# Side-chain replacements in a minibinder against a Bacillus sigma subunit

The target was RNA polymerase subunit sigma from Bacillus.

Target sequence: MGSATNRPDQHRKYEADYKLNDSEGVRSLLRDYHKLCHSRINGDYAASDILLDLEDAIDAAMLTALQKRALTLIYIEDLTQREAADEMGIERSVVSKHVTAAVNKIAEIYAYWADRGEGYCVN

Starting binder sequence: SKKLEKVKDENESLLGKIERKSAKMLELAKGDKEAEEFTKAFIEELQKKAEEFLEAVEKKDLKKLEEIKKELSEMLSIANKTLKELKKKARANQ

A model of the two together, with the target as the first chain:
């Protein structure tokens, strides 16, 4: 299930900011995760919508446990790659590979939704 | 206005990170009265800074926004150190 966007224009204000069918667009959204969380707390419905769609995309991507943990440590818990590597007991390059794979899988979900005419992903 | 928007975005990101980290601090502090009291006081200060931030944004007060950015950066450092300590305690008690 992708994003349903029948809401007013103010709720769609982030649609042009992120090209989510592309891995760099997904990375940009993830880098902005905490800013969006703060905006959501302050009643920004568009921030709430894009964060809900991100959660759905992550769930649909069927990430491996290591991919999900690496993604979470880096973008959600705001750890450096070194800190995440220490936490996971693996090398920094392996953390980077897991994050890259996770981001690619998420972008594939957004691309799938876009082909069906759904969600925030624009092409 | 480019400088103002950049500092506003930076402050919003800092606030979001500290808010999430402080929620985790409160979770990990359960059962430790001293950590709970510290964390609650930290959260109160965070809320105060969030209010000061909103006022500074409304007034377009760039100097105040830069001051808040410095204060939030310090709070983020405190949150990171506190989480490391709480995580170490949680592991030692297993």
């Amino acid at each position: 299930m992708g994003s349903a966007t029948n809401r007013p224009d103010q709720h769609r204000k982030y649609e042009a900011d992120y090209k989510l069918n592309d891995s760099e667009g997904v990375r940009s959204l993830l880098r902005d995760y905490h800013k969006l969380c703060h905006s959501r707390i302050n009643g920004d419905y568009a921030a709430s919508d894009i964060l809900l769609d991100l959660e759905d995309a992550i769930d649909a991507a069927m990430l491996t446990a290591l991919q999900k943990r690496a993604l979470t440590l880096i973008y959600i818990e705001d750890l450096t790659q070194r800190e995440a590597a220490d936490e996971m007991g693996i090398e920094r390059s392996v953390v980077s590979k897991h994050v890259t794979a996770a981001v690619n899988k998420i972008a594939e979900i957004y691309a799938y939704w876009a082909d069906r005419g759904e969600g925030y992903c624009v092409n | 206005s480019k400088k103002l928007e950049k500092v506003k975005d930076e402050n919003e990101s800092l606030l979001g990170k500290i808010e999430r980290k402080s929620a985790k601090m409160l979770e990990l502090a359960k059962g430790d009265k001293e950590a709970e009291e510290f964390t609650k006081a930290f959260i109160e200060e965070l809320q105060k800074k969030a209010e000061e931030f909103l006022e500074a944004v409304e007034k377009k007060d760039l100097k105040k926004l830069e001051e808040i950015k410095k204060e939030l950066s310090e709070m983020l450092s405190i949150a990171n150190k506190t989480l490391k300590e709480l995580k170490k305690k949680a592991r030692a008690n297993q």

All structures here were modelled rather than measured, so every effect on binding is a prediction.

1. Carrying L76->M, the binder was predicted to bind far worse than the starting design, which remained the current lead. L76, on the binder's third helix, had only grazed target D78, yet with methionine no reliable binding arrangement emerged. So faint a contact did not explain the loss.

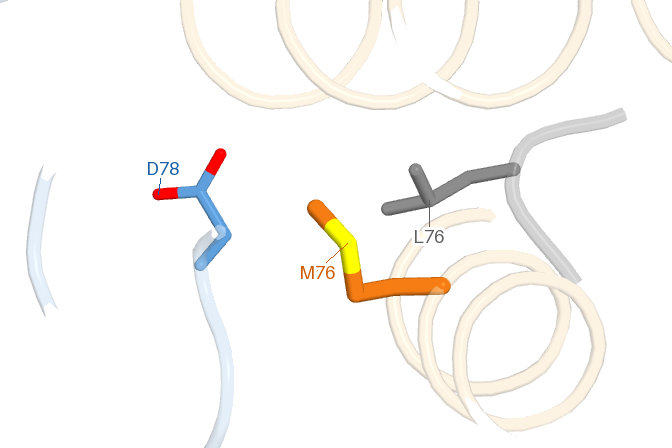
L76->M beside target D78, with the old side chain in gray, the new one in orange and the target residue in blue. The close-ups each come from a single predicted structure, whose polar contacts are dashed; the text follows the consensus of the predictions, so the two can differ.

2. Predicted binding after K17->T/E19->K was far worse than that of the current lead. On the binder's first helix, K17 had rested against target H34 and formed a salt bridge with target D78, while E19 had hydrogen-bonded to target H38. The variant could not be placed with confidence. Threonine cannot make that salt bridge and lysine cannot accept a hydrogen bond as glutamate does, so either replacement could have been responsible.

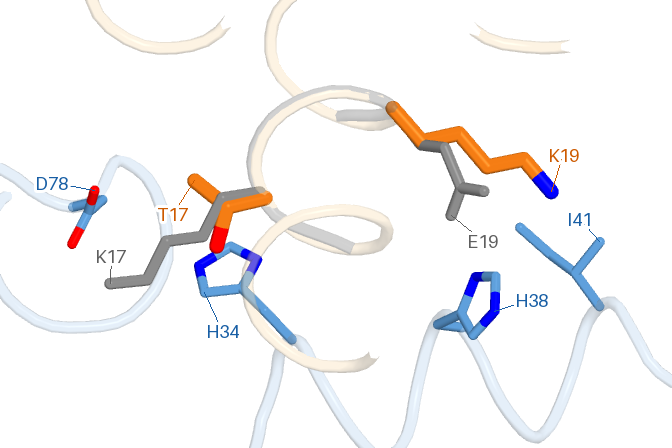
K17->T/E19->K laid onto the earlier pose, with target H34, H38, I41 and D78.

3. Once E12->M was introduced, the design became a much weaker binder than the current lead in the prediction. E12, on the binder's first helix, had lain against target H38, and the methionine variant had no dependable fit. Removing a negative charge near the target's histidines and lysine may have mattered in this sequence context.

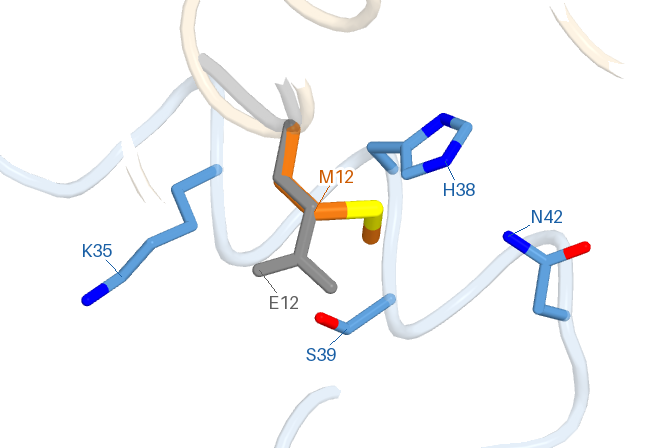
E12->M laid onto the earlier pose, with target K35, H38, S39 and N42.

4. What R91->K did was boost predicted binding, and this design became the current lead. R91, near the end of the binder's third helix, had just brushed target E87, whereas lysine kept the positive charge but made no lasting contact with the target. The contacts left the gain unexplained.

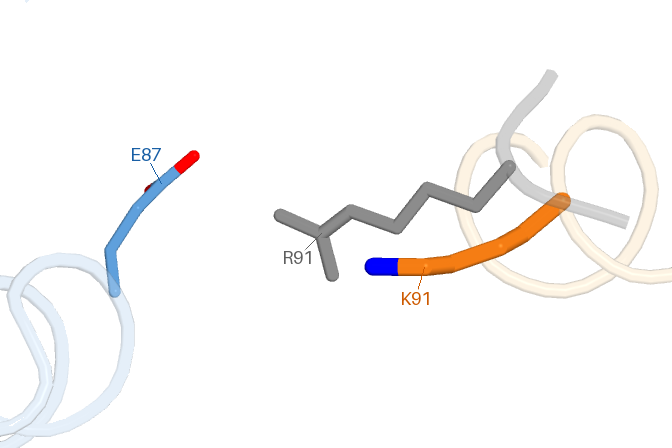
R91->K beside target E87.

5. With G16->I, expected binding moved sharply downward from the current lead. G16, on the binder's first helix, had sat at the edge of contact with target H34 and H38, and isoleucine yielded no convincing complex. Glycine probably let the helix approach the histidines more closely than a branched side chain would allow.

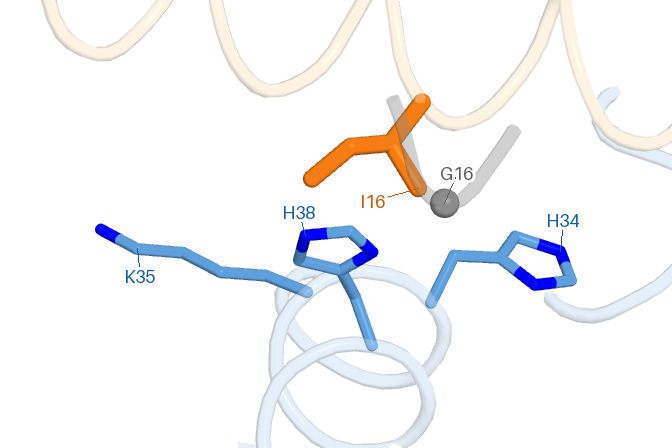
G16->I with target H34, K35 and H38.

6. The effect of S13->Q was to lower predicted affinity far below that of the current lead. Binder S13 had lightly touched target H34 and K35, and with glutamine the binder's placement became uncertain. The longer side chain may have lacked room against the target helix.

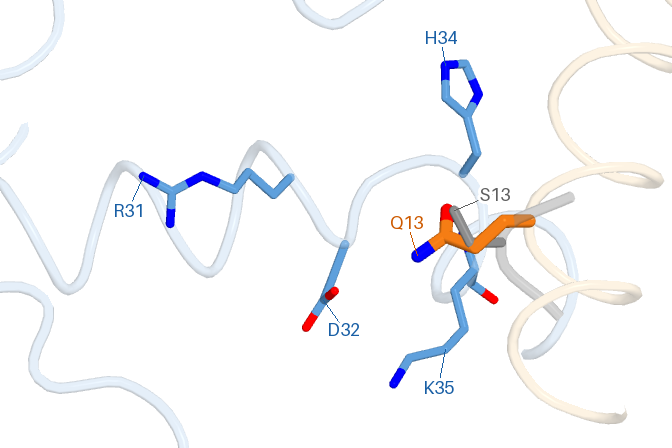
S13->Q with target R31, D32, H34 and K35.

7. Carrying K17->R, the binder was expected to bind much worse than the current lead. Binder K17 had lain along target H34 and paired with target D78, but arginine gave no trustworthy arrangement despite keeping the charge. This suggested that shape mattered too, with lysine's slim tip fitting where a broad guanidinium group did not.

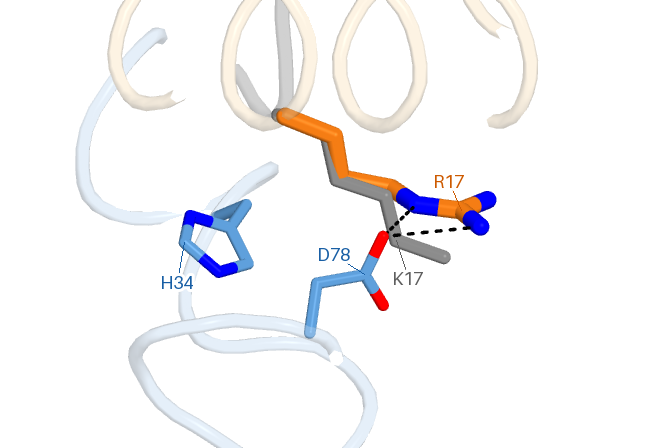
K17->R with target H34 and D78.

8. Modelled binding after E19->R/L76->F was far poorer than that of the current lead. Binder E19 had hydrogen-bonded to target H38 and binder L76 had skimmed target D78, while the variant found no clear position. Reversing a charge and adding a bulky ring were both plausible causes, and this design could not separate them.

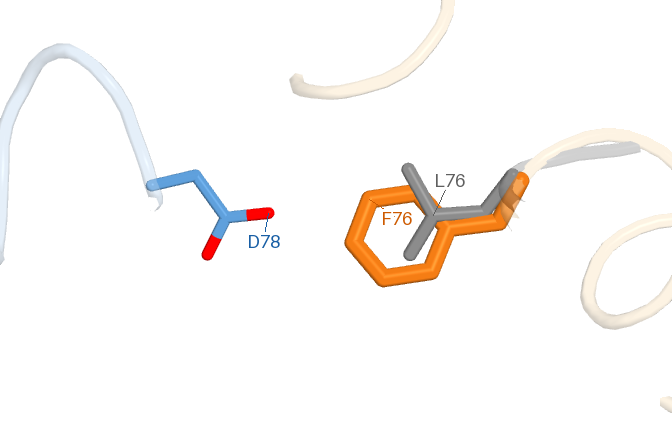
L76->F laid onto the earlier pose, beside target D78.

9. Once E12->M/S13->T was introduced, the design became a tighter predicted binder and took over as the current lead, retaining K91. Binder M12 lay against target K35 and H38, as the glutamate had, and binder T13 touched target H34 and K35 as lightly as the serine had. Methionine had fared badly in design 3, alongside S13 and R91. Threonine's extra methyl group may have steadied the local fit enough for methionine's nonpolar surface to be useful.

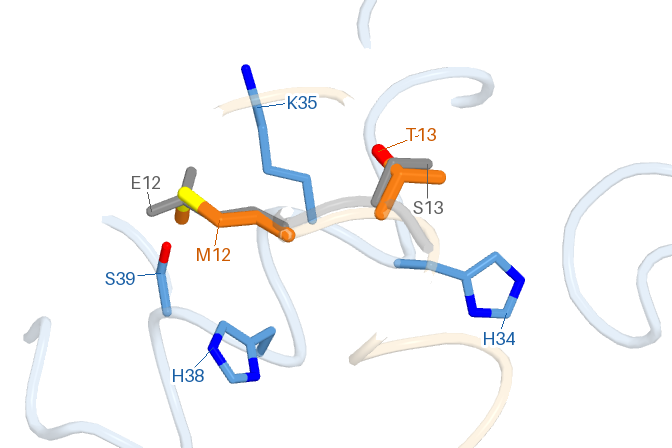
E12->M/S13->T with target H34, K35, H38 and S39.

10. What D9->L did was greatly reduce computed binding relative to the current lead. D9, early in the binder's first helix, had formed a salt bridge with target K35, and the leucine variant could not be reliably positioned. Leucine branches much as aspartate does but has no charge, which pointed to the lost ion pair as the cause.

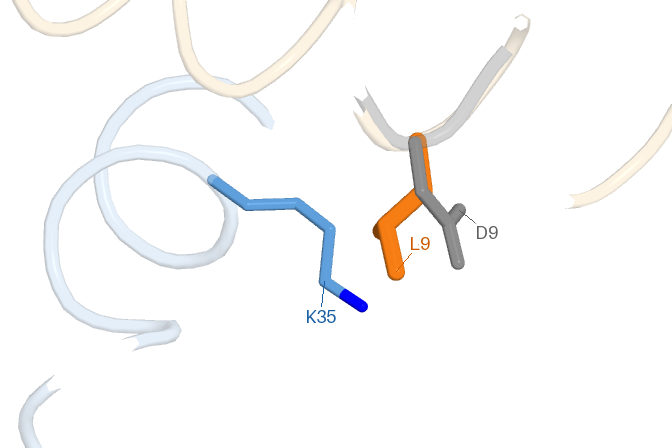
D9->L laid onto the earlier pose, beside target K35.

11. With T13->S, the direction of predicted binding was steeply downward from the current lead. Binder T13 had sat beside target H34 and K35. With serine the binder settled differently, and S13 hydrogen-bonded to target R12 and to the backbone of target G119, against which it also packed. This reversal isolated threonine's contribution: with M12 present, its methyl group appeared necessary to hold the original arrangement.

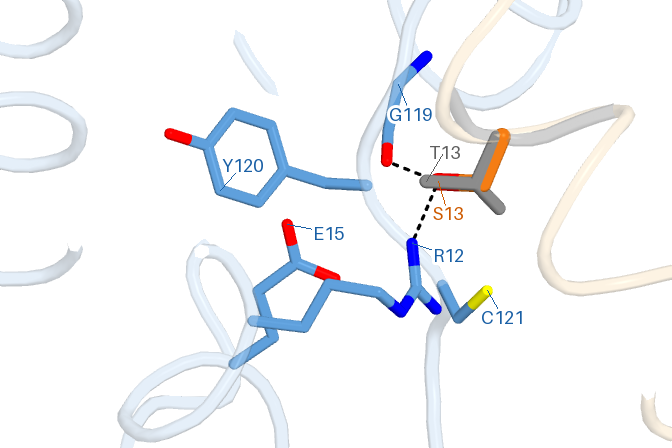
T13->S with the earlier binder laid onto the new pose, showing target R12, E15, G119, Y120 and C121.

12. The effect of T13->E/E19->L was a large drop in expected affinity against the current lead. Binder T13 had grazed target H34 and K35, binder E19 had hydrogen-bonded to target H38, and no credible complex remained after their replacement. Glutamate may have crowded position 13, as suspected for glutamine, while a leucine side chain could offer no hydrogen bond.

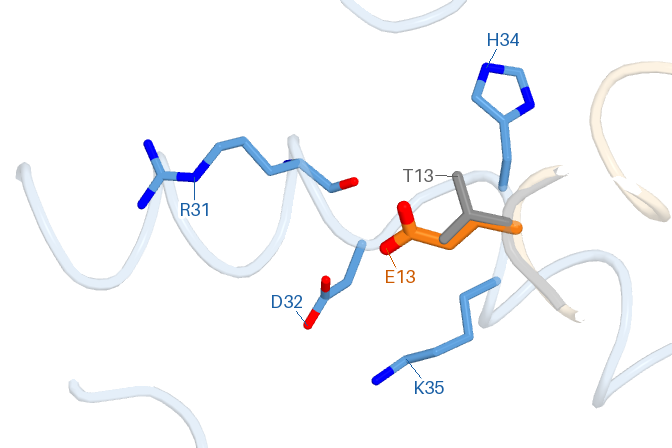
T13->E laid onto the earlier pose, with target R31, D32, H34 and K35.

13. Carrying L15->R/L76->V, the binder was modelled as binding far worse than the current lead. Binder L15 had leaned on target H38 and binder L76 had scarcely reached target D78, but the variant's placement was unresolved. Arginine put a charge into a nonpolar contact and valine suits helices less well than leucine, so either may have contributed.

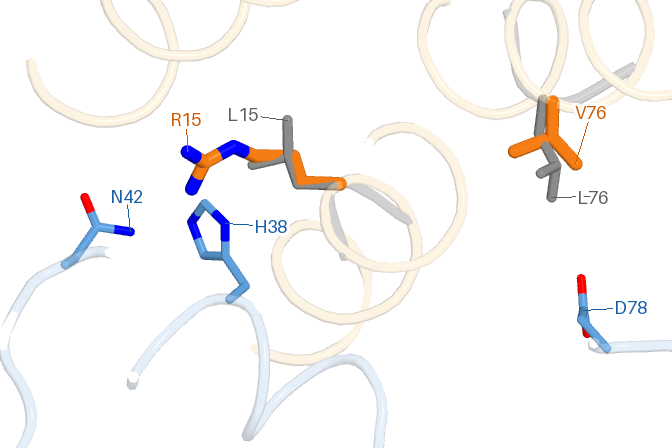
L15->R/L76->V laid onto the earlier pose, with target H38, N42 and D78.

14. Computed binding after M12->Y was much worse than that of the current lead. Binder M12 had fitted against target K35 and H38, whereas tyrosine produced no well-defined complex. A rigid ring probably could not follow a surface that flexible methionine or glutamate could.

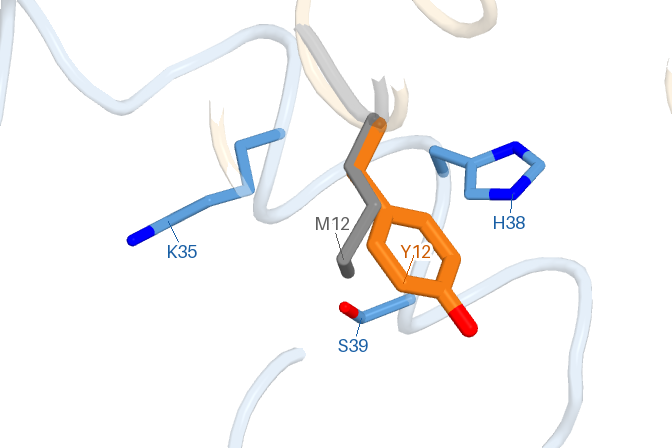
M12->Y laid onto the earlier pose, with target K35, H38 and S39.

15. Once G16->Y/E19->N was introduced, the design was predicted to be a far weaker binder than the current lead. Binder G16 had lain close to target H34 and H38, with binder E19 hydrogen-bonded to the latter, and the variant had no secure placement. Crowding at position 16 would agree with design 5, although asparagine may also have been too short to reach the histidine.

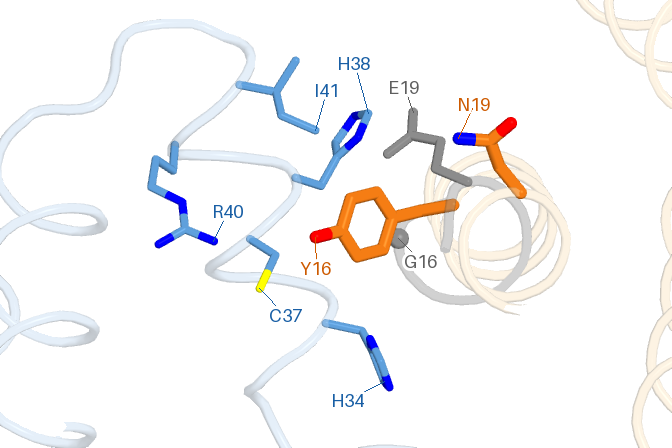
G16->Y/E19->N with target H34, C37, H38, R40 and I41.

16. What L15->A did was cut predicted binding far below that of the current lead. Binder L15 had packed against target H38, and trimming it to alanine left the binding mode in doubt. The histidine ring apparently needed the cover of a larger nonpolar side chain.

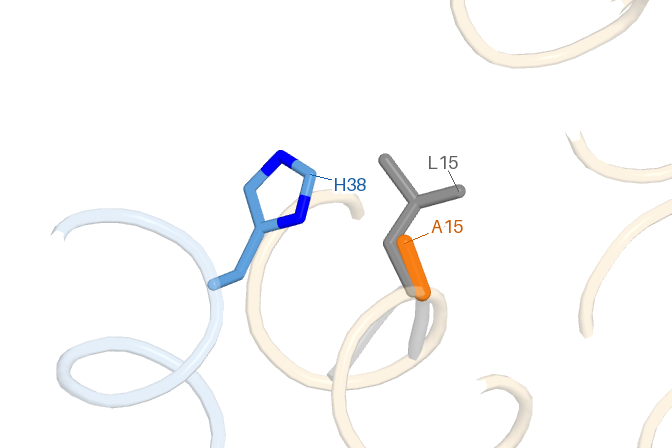
L15->A laid onto the earlier pose, beside target H38.

17. With T13->S/E19->S, modelled binding fell a long way from the current lead. The binder again adopted a different arrangement: its residue 13 left target H34 and K35 for glancing contacts with target R12, E15 and G119, and its residue 19 lost the hydrogen bond to target H38 without finding a stable partner. Since T13->S alone had been very costly in design 11, the role of E19->S remained unclear.

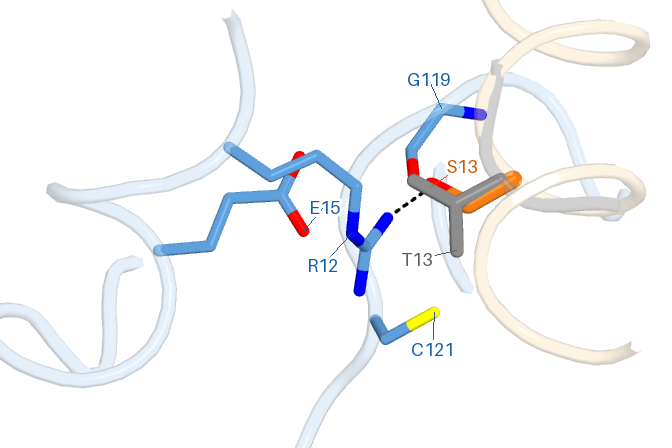
T13->S with the earlier binder laid onto the new pose, showing target R12, E15, G119 and C121.

18. The effect of R20->Y was to raise predicted affinity, making this design the current lead. R20, on the binder's first helix, had rested on target I76. Tyrosine kept that contact and also lay against target H34 and E77. Its broad ring probably filled the space between these helical parts of the target better than arginine had.

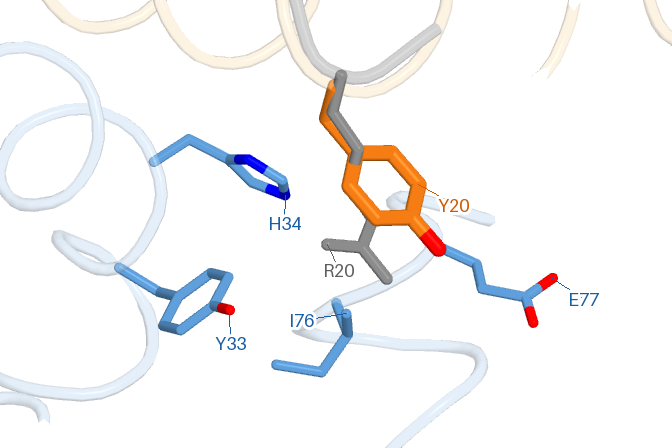
R20->Y with target Y33, H34, I76 and E77.

19. Carrying K87->R, the binder was predicted to bind about as well as the current lead, and the replacement was not kept. K87, on the binder's third helix, had only just reached target E77. Arginine formed a salt bridge with that glutamate, and binder Y20 gained a hydrogen bond to it. The cost of taking these polar groups out of water may have offset the new interactions.

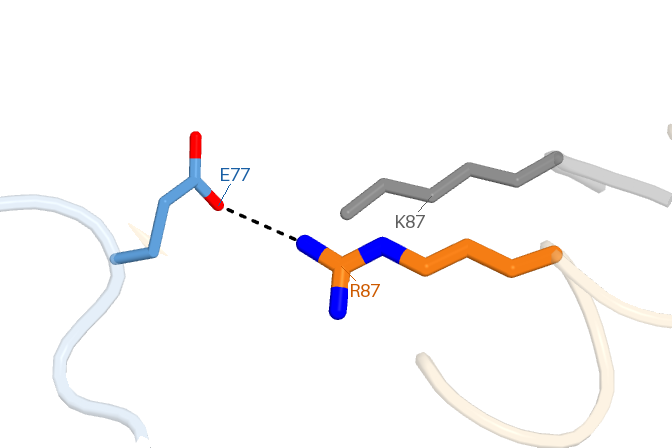
K87->R beside target E77.

The best design overall was design 18, which carried E12->M/S13->T/R20->Y/R91->K. It was predicted to bind far better than the starting design, with a confidently modelled interface.

Final binder sequence: SKKLEKVKDENMTLLGKIEYKSAKMLELAKGDKEAEEFTKAFIEELQKKAEEFLEAVEKKDLKKLEEIKKELSEMLSIANKTLKELKKKAKANQ

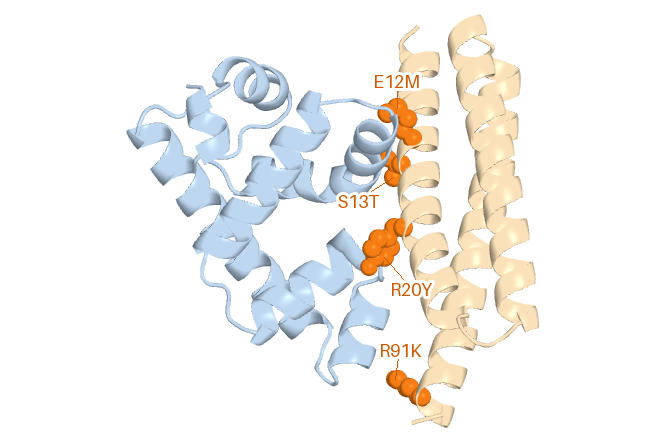
The whole final complex, with the target in pale blue, the binder in pale orange and the side chains that differ from the start as orange spheres.

The predictions favored a binder whose first helix packed around target H34 and H38, with salt bridges at either end: binder D9 to target K35, and binder K17 and K21 to target D78. Between them, target H38 was best served by a flexible methionine at binder position 12, a leucine at 15 and a hydrogen-bonding glutamate at 19, although E19 was never replaced alone. Binder M12 was favored only together with T13, and glycine was preferred at 16. An aromatic tyrosine at binder position 20 suited the patch formed by target H34, I76 and E77. On the binder's third helix, K84 formed a salt bridge with target E83 in the final model, while L76 and K91 were preferred for reasons the contacts did not show.

The predictions argued against removing the charge at binder position 9, placing a ring at 12, lengthening the side chain at 13, trimming the leucine at 15 or adding bulk at 16. Even conservative replacements in the binder, namely T13->S beside M12, K17->R and L76->M, carried large predicted penalties.